Substitutions in a nanobody against a Dickeya DUF1543 domain-containing protein

The starting design is a 117-residue nanobody (VHH) that sits against a DUF1543 domain-containing protein from Dickeya, using its CDR loops and part of its framework to cover target strands, a helix and nearby loops. Every structure and binding outcome here is a prediction, with no affinity measurement behind it.

Target sequence, possibly one domain of the protein: MTTLFMYYVGGRAQGANIELHDIQFAAVEHPHDGFPFLKANWFGDKNRVHVDSYTPCHWADGYDITLSRQPFQGKEKLWFINMGGYLPHNPAEVHQFGLFVAADAELAKQRAKAVLLTDVFQQHKDDLRDVDDCLPLTLLDRWYIHLNANPAGQIPSPQWQGYHPL

Starting design: QLQLVESGGGLVQAGGSLRLSCTASGSYLSAGWFRQGPGKEREFVAYIFSGDGSTYYADSVKGRFTISRDNAKNTLYLQMNSLKSEDTAVYYCAADGYSGFQMQRVWGKGTRVTVSS

Predicted starting complex, target first:
Amino acid sequence: MTTLFMYYVGGRAQGANIELHDIQFAAVEHPHDGFPFLKANWFGDKNRVHVDSYTPCHWADGYDITLSRQPFQGKEKLWFINMGGYLPHNPAEVHQFGLFVAADAELAKQRAKAVLLTDVFQQHKDDLRDVDDCLPLTLLDRWYIHLNANPAGQIPSPQWQGYHPL
Amino acid sequence: QLQLVESGGGLVQAGGSLRLSCTASGSYLSAGWFRQGPGKEREFVAYIFSGDGSTYYADSVKGRFTISRDNAKNTLYLQMNSLKSEDTAVYYCAADGYSGFQMQRVWGKGTRVTVSS
């Protein structure tokens, strides 16, 4: 059964002093079926790229996630949101990402701000967090994302974590 | 770390009413009520989505139970009317959020509701 997979991808690029990472999505039956797409999409050195984890995204934010060849008729959309922020004396921006369900981007961003980077920033007077990326997930490789309310659904976790050269 | 504290459980006659409360120590996405009857699996009761405030109910409680939230008090309520013996259970508050990069559902300790005939 074709499933939405989230991949944490790492690799090298010319001129970069440190390893780079990205989050990529694919609609596949088996997680390894996404690997050629991840390699082809890697923006850096295609011989120096790997997968660190993959997660079957079957539920998020109170909704079951299924794939269909038919368009979704509901108002809800699935959003990938990456939030960034700055901590005192930390030279690197910190990030936290997640999946959210909302009818539009502004609602999705509000929901993400309520729960991403909150523990890290809750004691600071100045809130130095912002949504860096807000990506709708509606159609991947001719698969439409369908969302059905199911508060009793199981929270997904990585099916695998490790190091897999592509 | 997010903590949830339920209150308002007790003994009530069939046909009666009871209101449960759940106070949260921090922010969360959405929250709801689940219950576990004697010898049964925990089951969904009611849920409120924090974004648009829409509500979702199990068929067994539709029309009898109402979920609501007081944002100023960070408190979730379950108004239970027309109670039946089948509603006897430990009621748990649950709230959804994140811990690092992992989605997380946090549970309260539960509050017991007994409906007598």

Residues are numbered sequentially along each chain, not by an antibody scheme. In the binder's CDR3, Tyr98 lies against target Gly98, Phe100 and Leu116 and hydrogen bonds to the backbone of target Leu99. Binder Phe101 covers target His95, Gln96 and Phe97, while binder Met103 nestles among target Trp59, Ala60, Leu99, Ile155 and Pro156. At the helix, binder Leu29 rests on target Arg111 and Val115, and binder Ser30 and Ser50 hydrogen bond to that arginine. Binder Phe34, Phe44, Tyr47 and Tyr56 form an aromatic surface around target Pro151 and Ala152.

Each design makes substitutions in the parent sequence, meaning the best binder sequence so far, and is compared with it.

D52E is expected to hurt binding. Binder Asp52 has no steady contact with the target, whereas the longer glutamate brings its negative charge close to target Glu76. Repulsion between the carboxylates is a likely cause, and Asp52 stays.

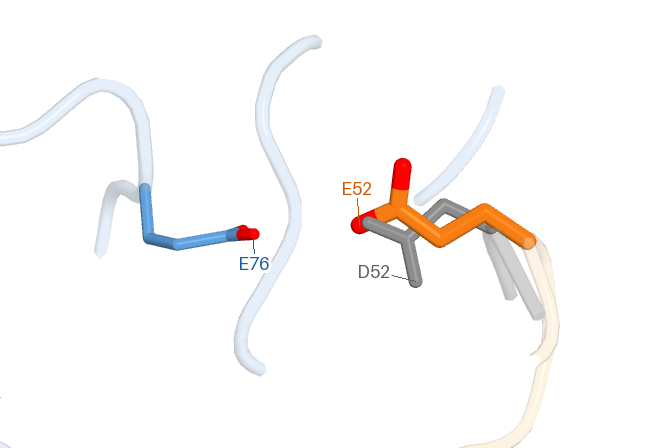
Binder D52E beside target Glu76, with the old side chain in gray, the new one in orange and the target in blue. Dashes in these pictures mark polar contacts in a single prediction; the text counts only contacts that most of the models share.

Combining G100Y with F101Y gives a large predicted loss. Binder residue 100 keeps its backbone hydrogen bond to target Gln96. Binder Tyr101 still lies on target Gln96 and Phe97, but trades packing against His95 for a hydrogen bond to its backbone. Further along, binder Met103 loses contact with target Leu99 and Pro156. The added bulk may shift how CDR3 sits, though neither substitution can be blamed separately. Both are dropped.

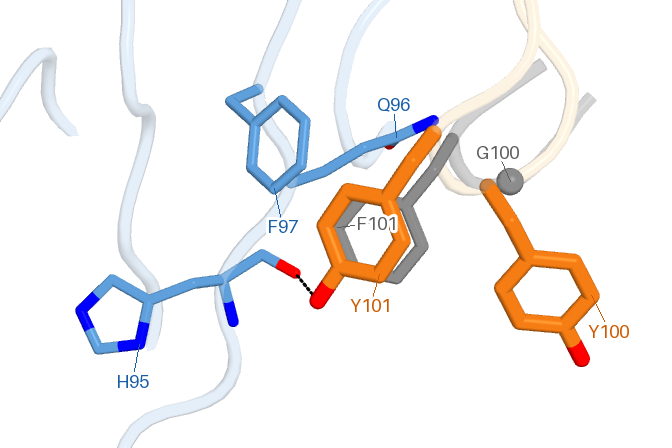
Binder G100Y and F101Y with target His95, Gln96 and Phe97.

The design carrying S30A and Y98F is expected to be a much weaker binder. Each substitution removes a hydroxyl and its hydrogen bond: binder residue 30 lets go of target Arg111, and binder residue 98 of the target Leu99 backbone. The new phenylalanine keeps the ring's packing and adds target Val115, but binder Ser50 also releases Arg111, and binder Met103 comes away from target Ala60 and Leu99. Extra nonpolar contact apparently cannot cover these losses, and the parent sequence is unchanged.

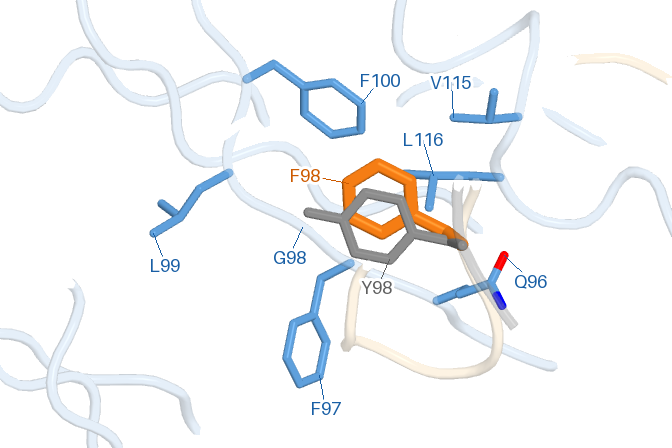
Binder Y98F among target Gly98, Leu99, Phe100, Val115 and Leu116.

S30G together with Q104E is predicted to strengthen binding. The hydrogen bonds from binder Ser30 and Ser50 to target Arg111 disappear again, but now the backbone of binder Leu29 bonds to that arginine. Binder Ser27 also gains contact with target Ala114, and binder Phe44 with target Ala152. Binder residue 104 only grazes target Ile155, whether glutamine or glutamate. Glycine's flexibility may let CDR1 settle against the helix, although an effect of the new charge cannot be excluded. Both substitutions enter the parent sequence.

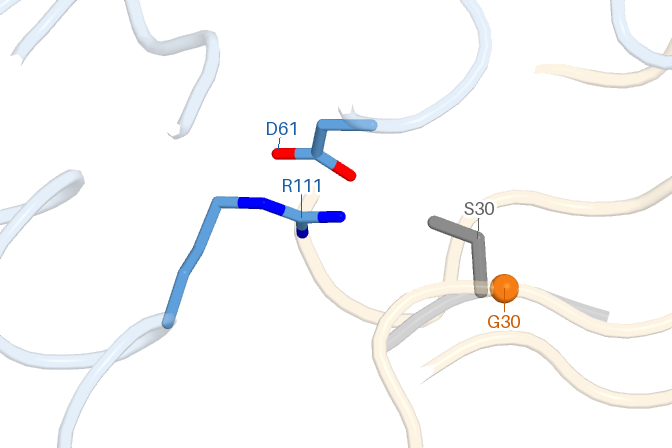
Binder S30G near target Asp61 and Arg111.

With D96L, predicted binding is about the same. Binder Asp96 hardly reaches target Trp59, while leucine lies against both Trp59 and Asp61. Binder Arg105 adds a hydrogen bond to the target Gly153 backbone and contact with Ile155, but binder Met103 loses target Leu99. The gains and the loss may cancel, and the parent sequence keeps Asp96.

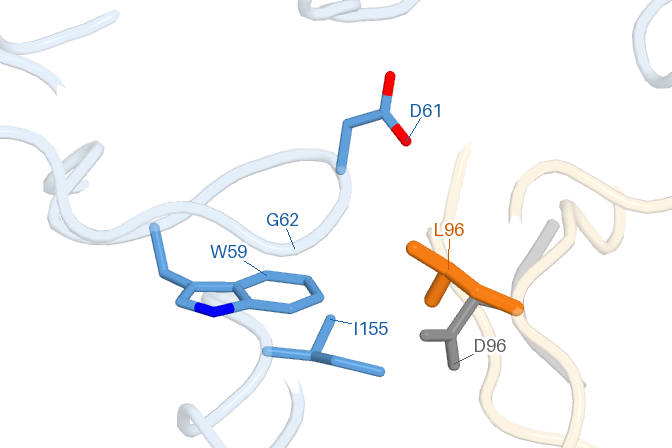
Binder D96L with target Trp59, Asp61, Gly62 and Ile155.

Y56D and Y98M together are expected to hurt binding severely. In the parent sequence, binder Tyr56 rests on target Ala149 and Pro151, and binder Tyr98 supplies both ring packing and the bond to target Leu99. The variant cannot be placed reliably on the target, so its contacts are unknown. Removing aromatic rings from separate parts of the interface plausibly costs too much support, and both tyrosines are retained.

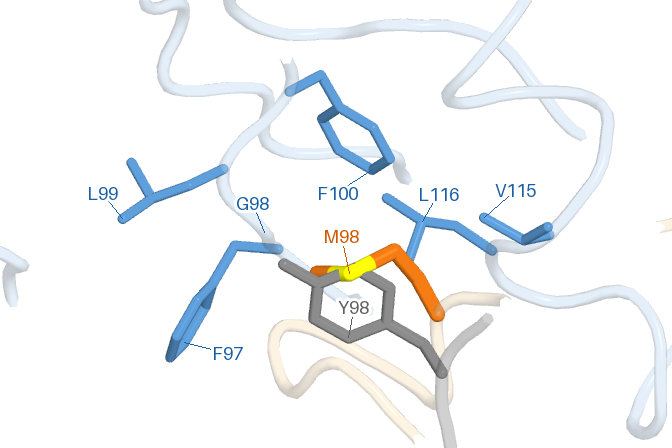
Binder Y98M, laid onto the earlier design's pose, with target Gly98, Leu99, Phe100 and Leu116.

On its own, G100Y is a predicted loss. Binder Gly100 only brushes target Gln96 in the current parent sequence, and the tyrosine makes a backbone hydrogen bond to it. However, binder Phe101 loses target His95 and Gln96, and binder Gln102 loses its bond to the target Pro156 backbone. This suggests that the loop needs the small size or backbone freedom of glycine to seat its neighbours. Gly100 stays.

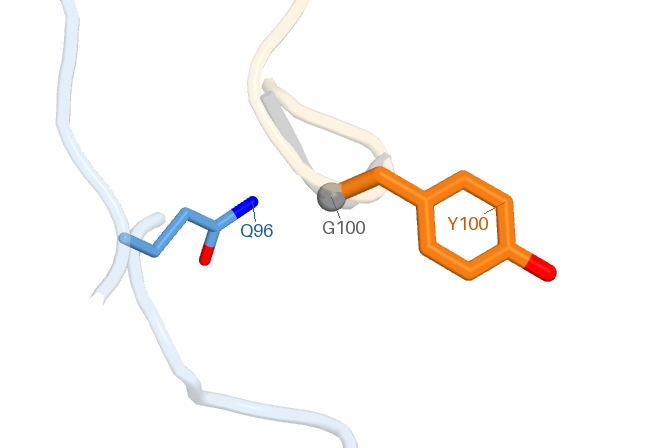
Binder G100Y next to target Gln96.

F49R is expected to make a stronger binder. Binder Phe49 lies against target Gly62 and Tyr63. Arginine keeps the Tyr63 contact, forms a salt bridge with target Asp61 and hydrogen bonds to the backbones of target Asp61 and Val101. The backbone of binder Ser50 also picks up a bond to target Arg111. A carboxylate and backbone carbonyls suit a guanidinium group, which seems to outweigh having the positive Arg111 nearby. Arg49 is carried forward.

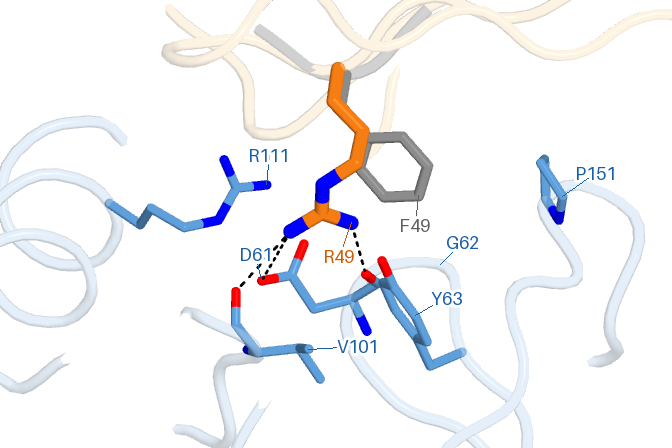
Binder F49R among target Asp61, Gly62, Tyr63, Val101 and Arg111.

Pairing S27G with L29F is predicted to weaken binding. Binder Ser27 rests on target Ala114, which glycine scarcely reaches. Binder Leu29 fits among target Asp61, Phe100, Arg111 and Val115; phenylalanine keeps the backbone bond to Arg111 but packs against Trp59 and Asp61 instead. Binder Met103 also loses target Leu99. Both substitutions give up packing on the helix, a likely reason for the result, and neither is kept.

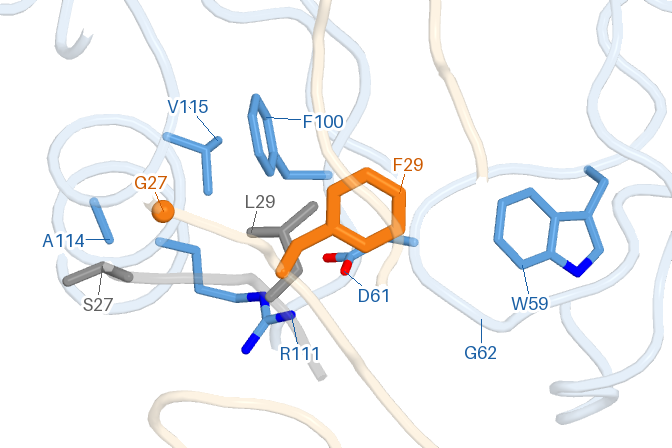
Binder S27G and L29F with target Trp59, Asp61, Phe100, Arg111, Ala114 and Val115.

G30Q comes out as a predicted loss. Glutamine hydrogen bonds to target Arg111, which binder Gly30 only skims, and binder Tyr98 and Arg105 gain contacts with target Val115 and Gly153, respectively. In exchange, binder Leu29 loses target Asp61, binder Phe101 loses target His95, and binder Met103 loses target Ala60. A side chain here may disturb the surrounding fit by more than its hydrogen bond is worth, so Gly30 remains.

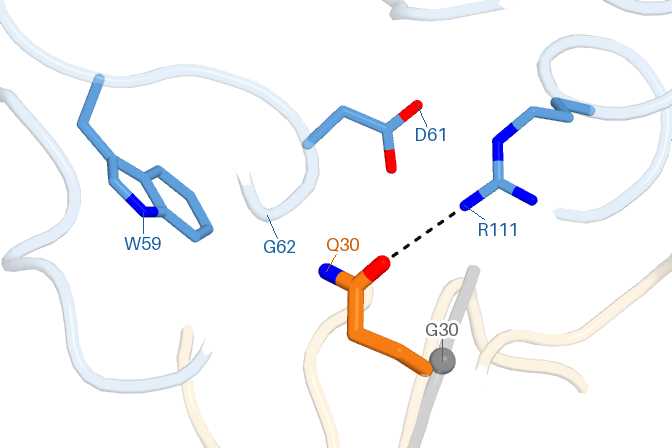
Binder G30Q near target Trp59, Asp61, Gly62 and Arg111.

A design with S50Y and M103V is expected to be a weaker binder. Binder Tyr50 preserves the backbone bond to target Arg111 and adds contact with Ala114. Binder Val103 still touches target Trp59 and Ile155, but no longer Ala60, Leu99 or Pro156, and binder Phe101 slips off target His95 and Gln96. The short, branched valine probably underfills the methionine's site, though the tyrosine may contribute as well. The parent sequence stands.

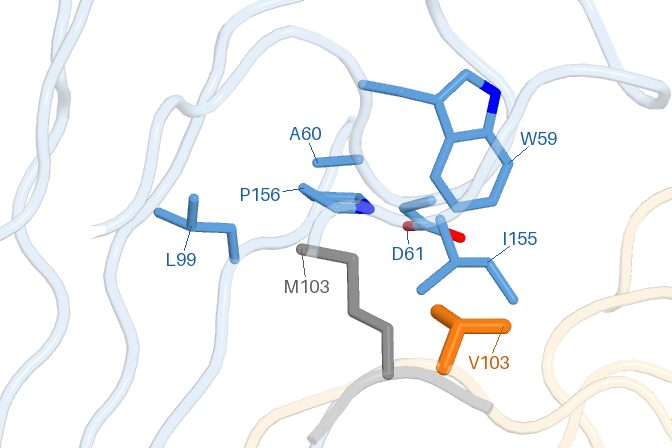
Binder M103V among target Trp59, Ala60, Leu99, Ile155 and Pro156.

For E104H with R105Y, the predicted loss is large. Binder residue 104 still only grazes target Ile155, and binder residue 105 still hydrogen bonds to the target Pro151 backbone. Elsewhere, binder Leu29, Phe101 and Gln102 lose contact with target Asp61, His95 and Ser157, respectively, while binder Tyr98 gains target Val115 and binder Met103 gains target Asp61. These shifts do not readily explain the size of the effect. Glu104 and Arg105 are retained.

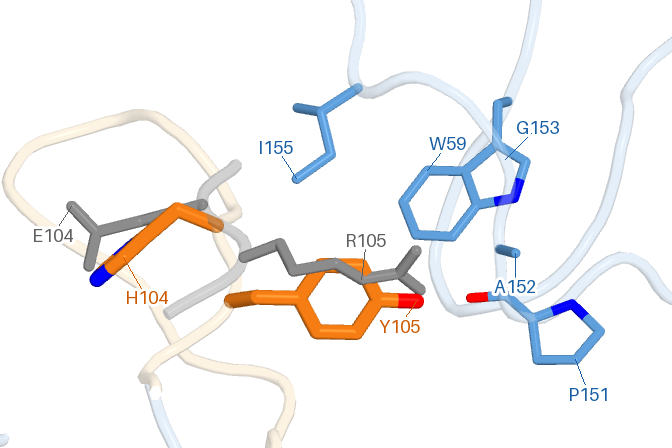
Binder E104H and R105Y with target Pro151, Ala152, Gly153 and Ile155.

S27Q plus M103W is predicted to weaken binding greatly. Binder Gln27 touches target Ala114, as serine does. Binder Trp103, despite its size, keeps only target Trp59 and Ile155 from among the methionine's partners. Binder Tyr98 loses its bond to target Leu99, binder Phe101 leaves target Phe97, and binder Leu29 leaves target Asp61. Since valine and tryptophan forfeit the same contacts, the site may need a slender, flexible chain, although neither is tested alone. Both substitutions are discarded.

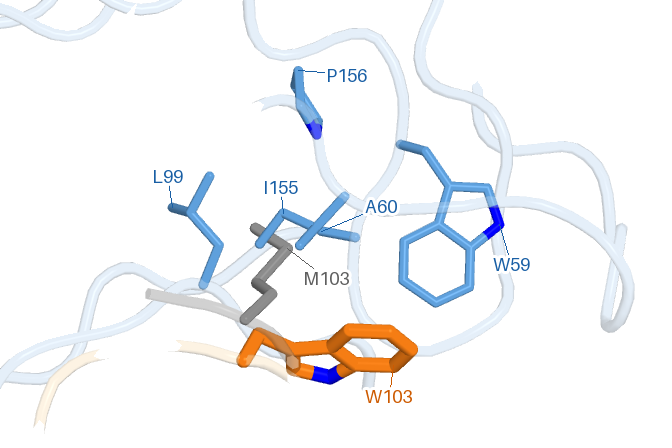
Binder M103W among target Trp59, Ala60, Leu99, Ile155 and Pro156.

F101N is expected to help binding. Where binder Phe101 spreads over target His95, Gln96 and Phe97, asparagine packs only against Phe97 and hydrogen bonds to its backbone. A backbone bond from binder Gly100 to target Gln96 is lost. A small amide can pair well with a strand's exposed backbone, and that may be worth more here than broad ring contact. Asn101 joins the parent sequence.

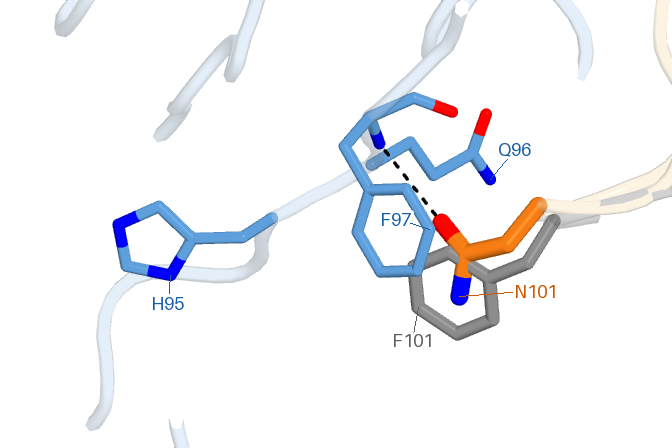
Binder F101N beside target His95, Gln96 and Phe97.

R49Y is predicted to weaken binding. Binder Tyr49 retains contact with target Tyr63 but lacks the arginine's salt bridge to Asp61, its bonds to the Asp61 and Val101 backbones and its packing against Arg111. The binder Ser50 backbone also loses its bond to target Arg111. With both phenylalanine and tyrosine falling short, arginine's charge and hydrogen bond donors appear to be what this site rewards, and Arg49 stays.

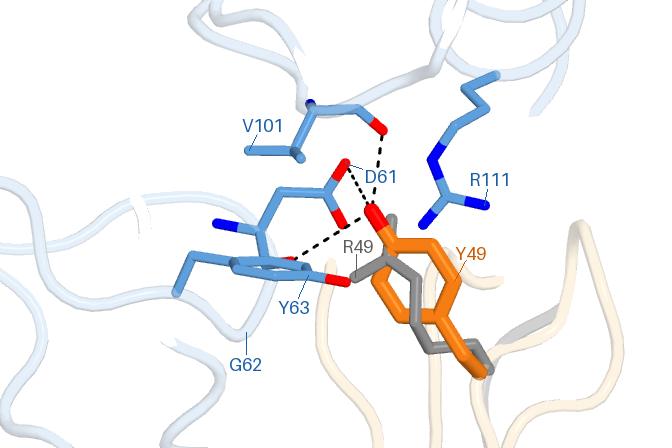
Binder R49Y with target Asp61, Gly62, Tyr63, Val101 and Arg111.

The best design overall carries S30G, F49R, F101N and Q104E. It is expected to be a much stronger binder than the starting design, and its interface is predicted with confidence.

Final design: QLQLVESGGGLVQAGGSLRLSCTASGSYLGAGWFRQGPGKEREFVAYIRSGDGSTYYADSVKGRFTISRDNAKNTLYLQMNSLKSEDTAVYYCAADGYSGNQMERVWGKGTRVTVSS

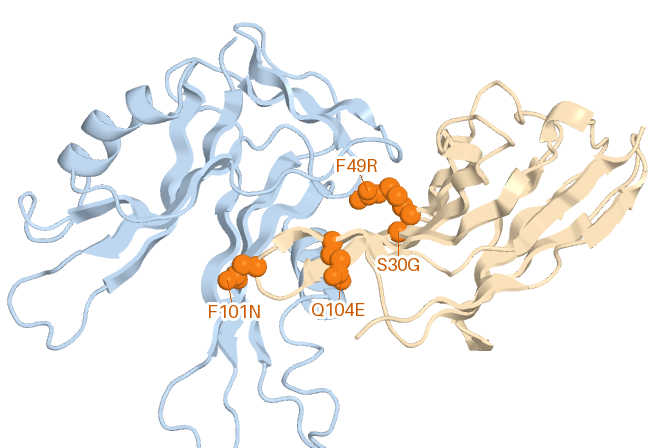
The whole final complex, with the target in pale blue, the binder in pale orange and the side chains that differ from the start as orange spheres.

Against this target, the predictions favor a binder that packs closely through Leu29, Tyr98 and Met103. That means an aliphatic side chain at 29 against the target helix, a ring with a hydroxyl at 98 to reach the target Leu99 backbone, and a flexible hydrophobic chain at 103 among target Trp59, Leu99 and Pro156. The favored design also keeps its aromatic surface, including binder Tyr56, around target Pro151 and Ala152, along with binder Glu104 and the bonds from binder Gln102 and Arg105 to the target backbone. These preferences rest on modelled contacts and paired substitutions, so the weight of each position is uncertain.

Single substitutions give clearer guidance. The predictions favor arginine at binder position 49 to engage target Asp61, asparagine at binder position 101 to bond with the target Phe97 backbone, and glycine at binder positions 30 and 100. They argue against an aromatic ring at 49, large side chains in place of those glycines, and a glutamate at 52 that approaches target Glu76. More generally, they give little reward for a new contact that comes at the cost of the packing around it.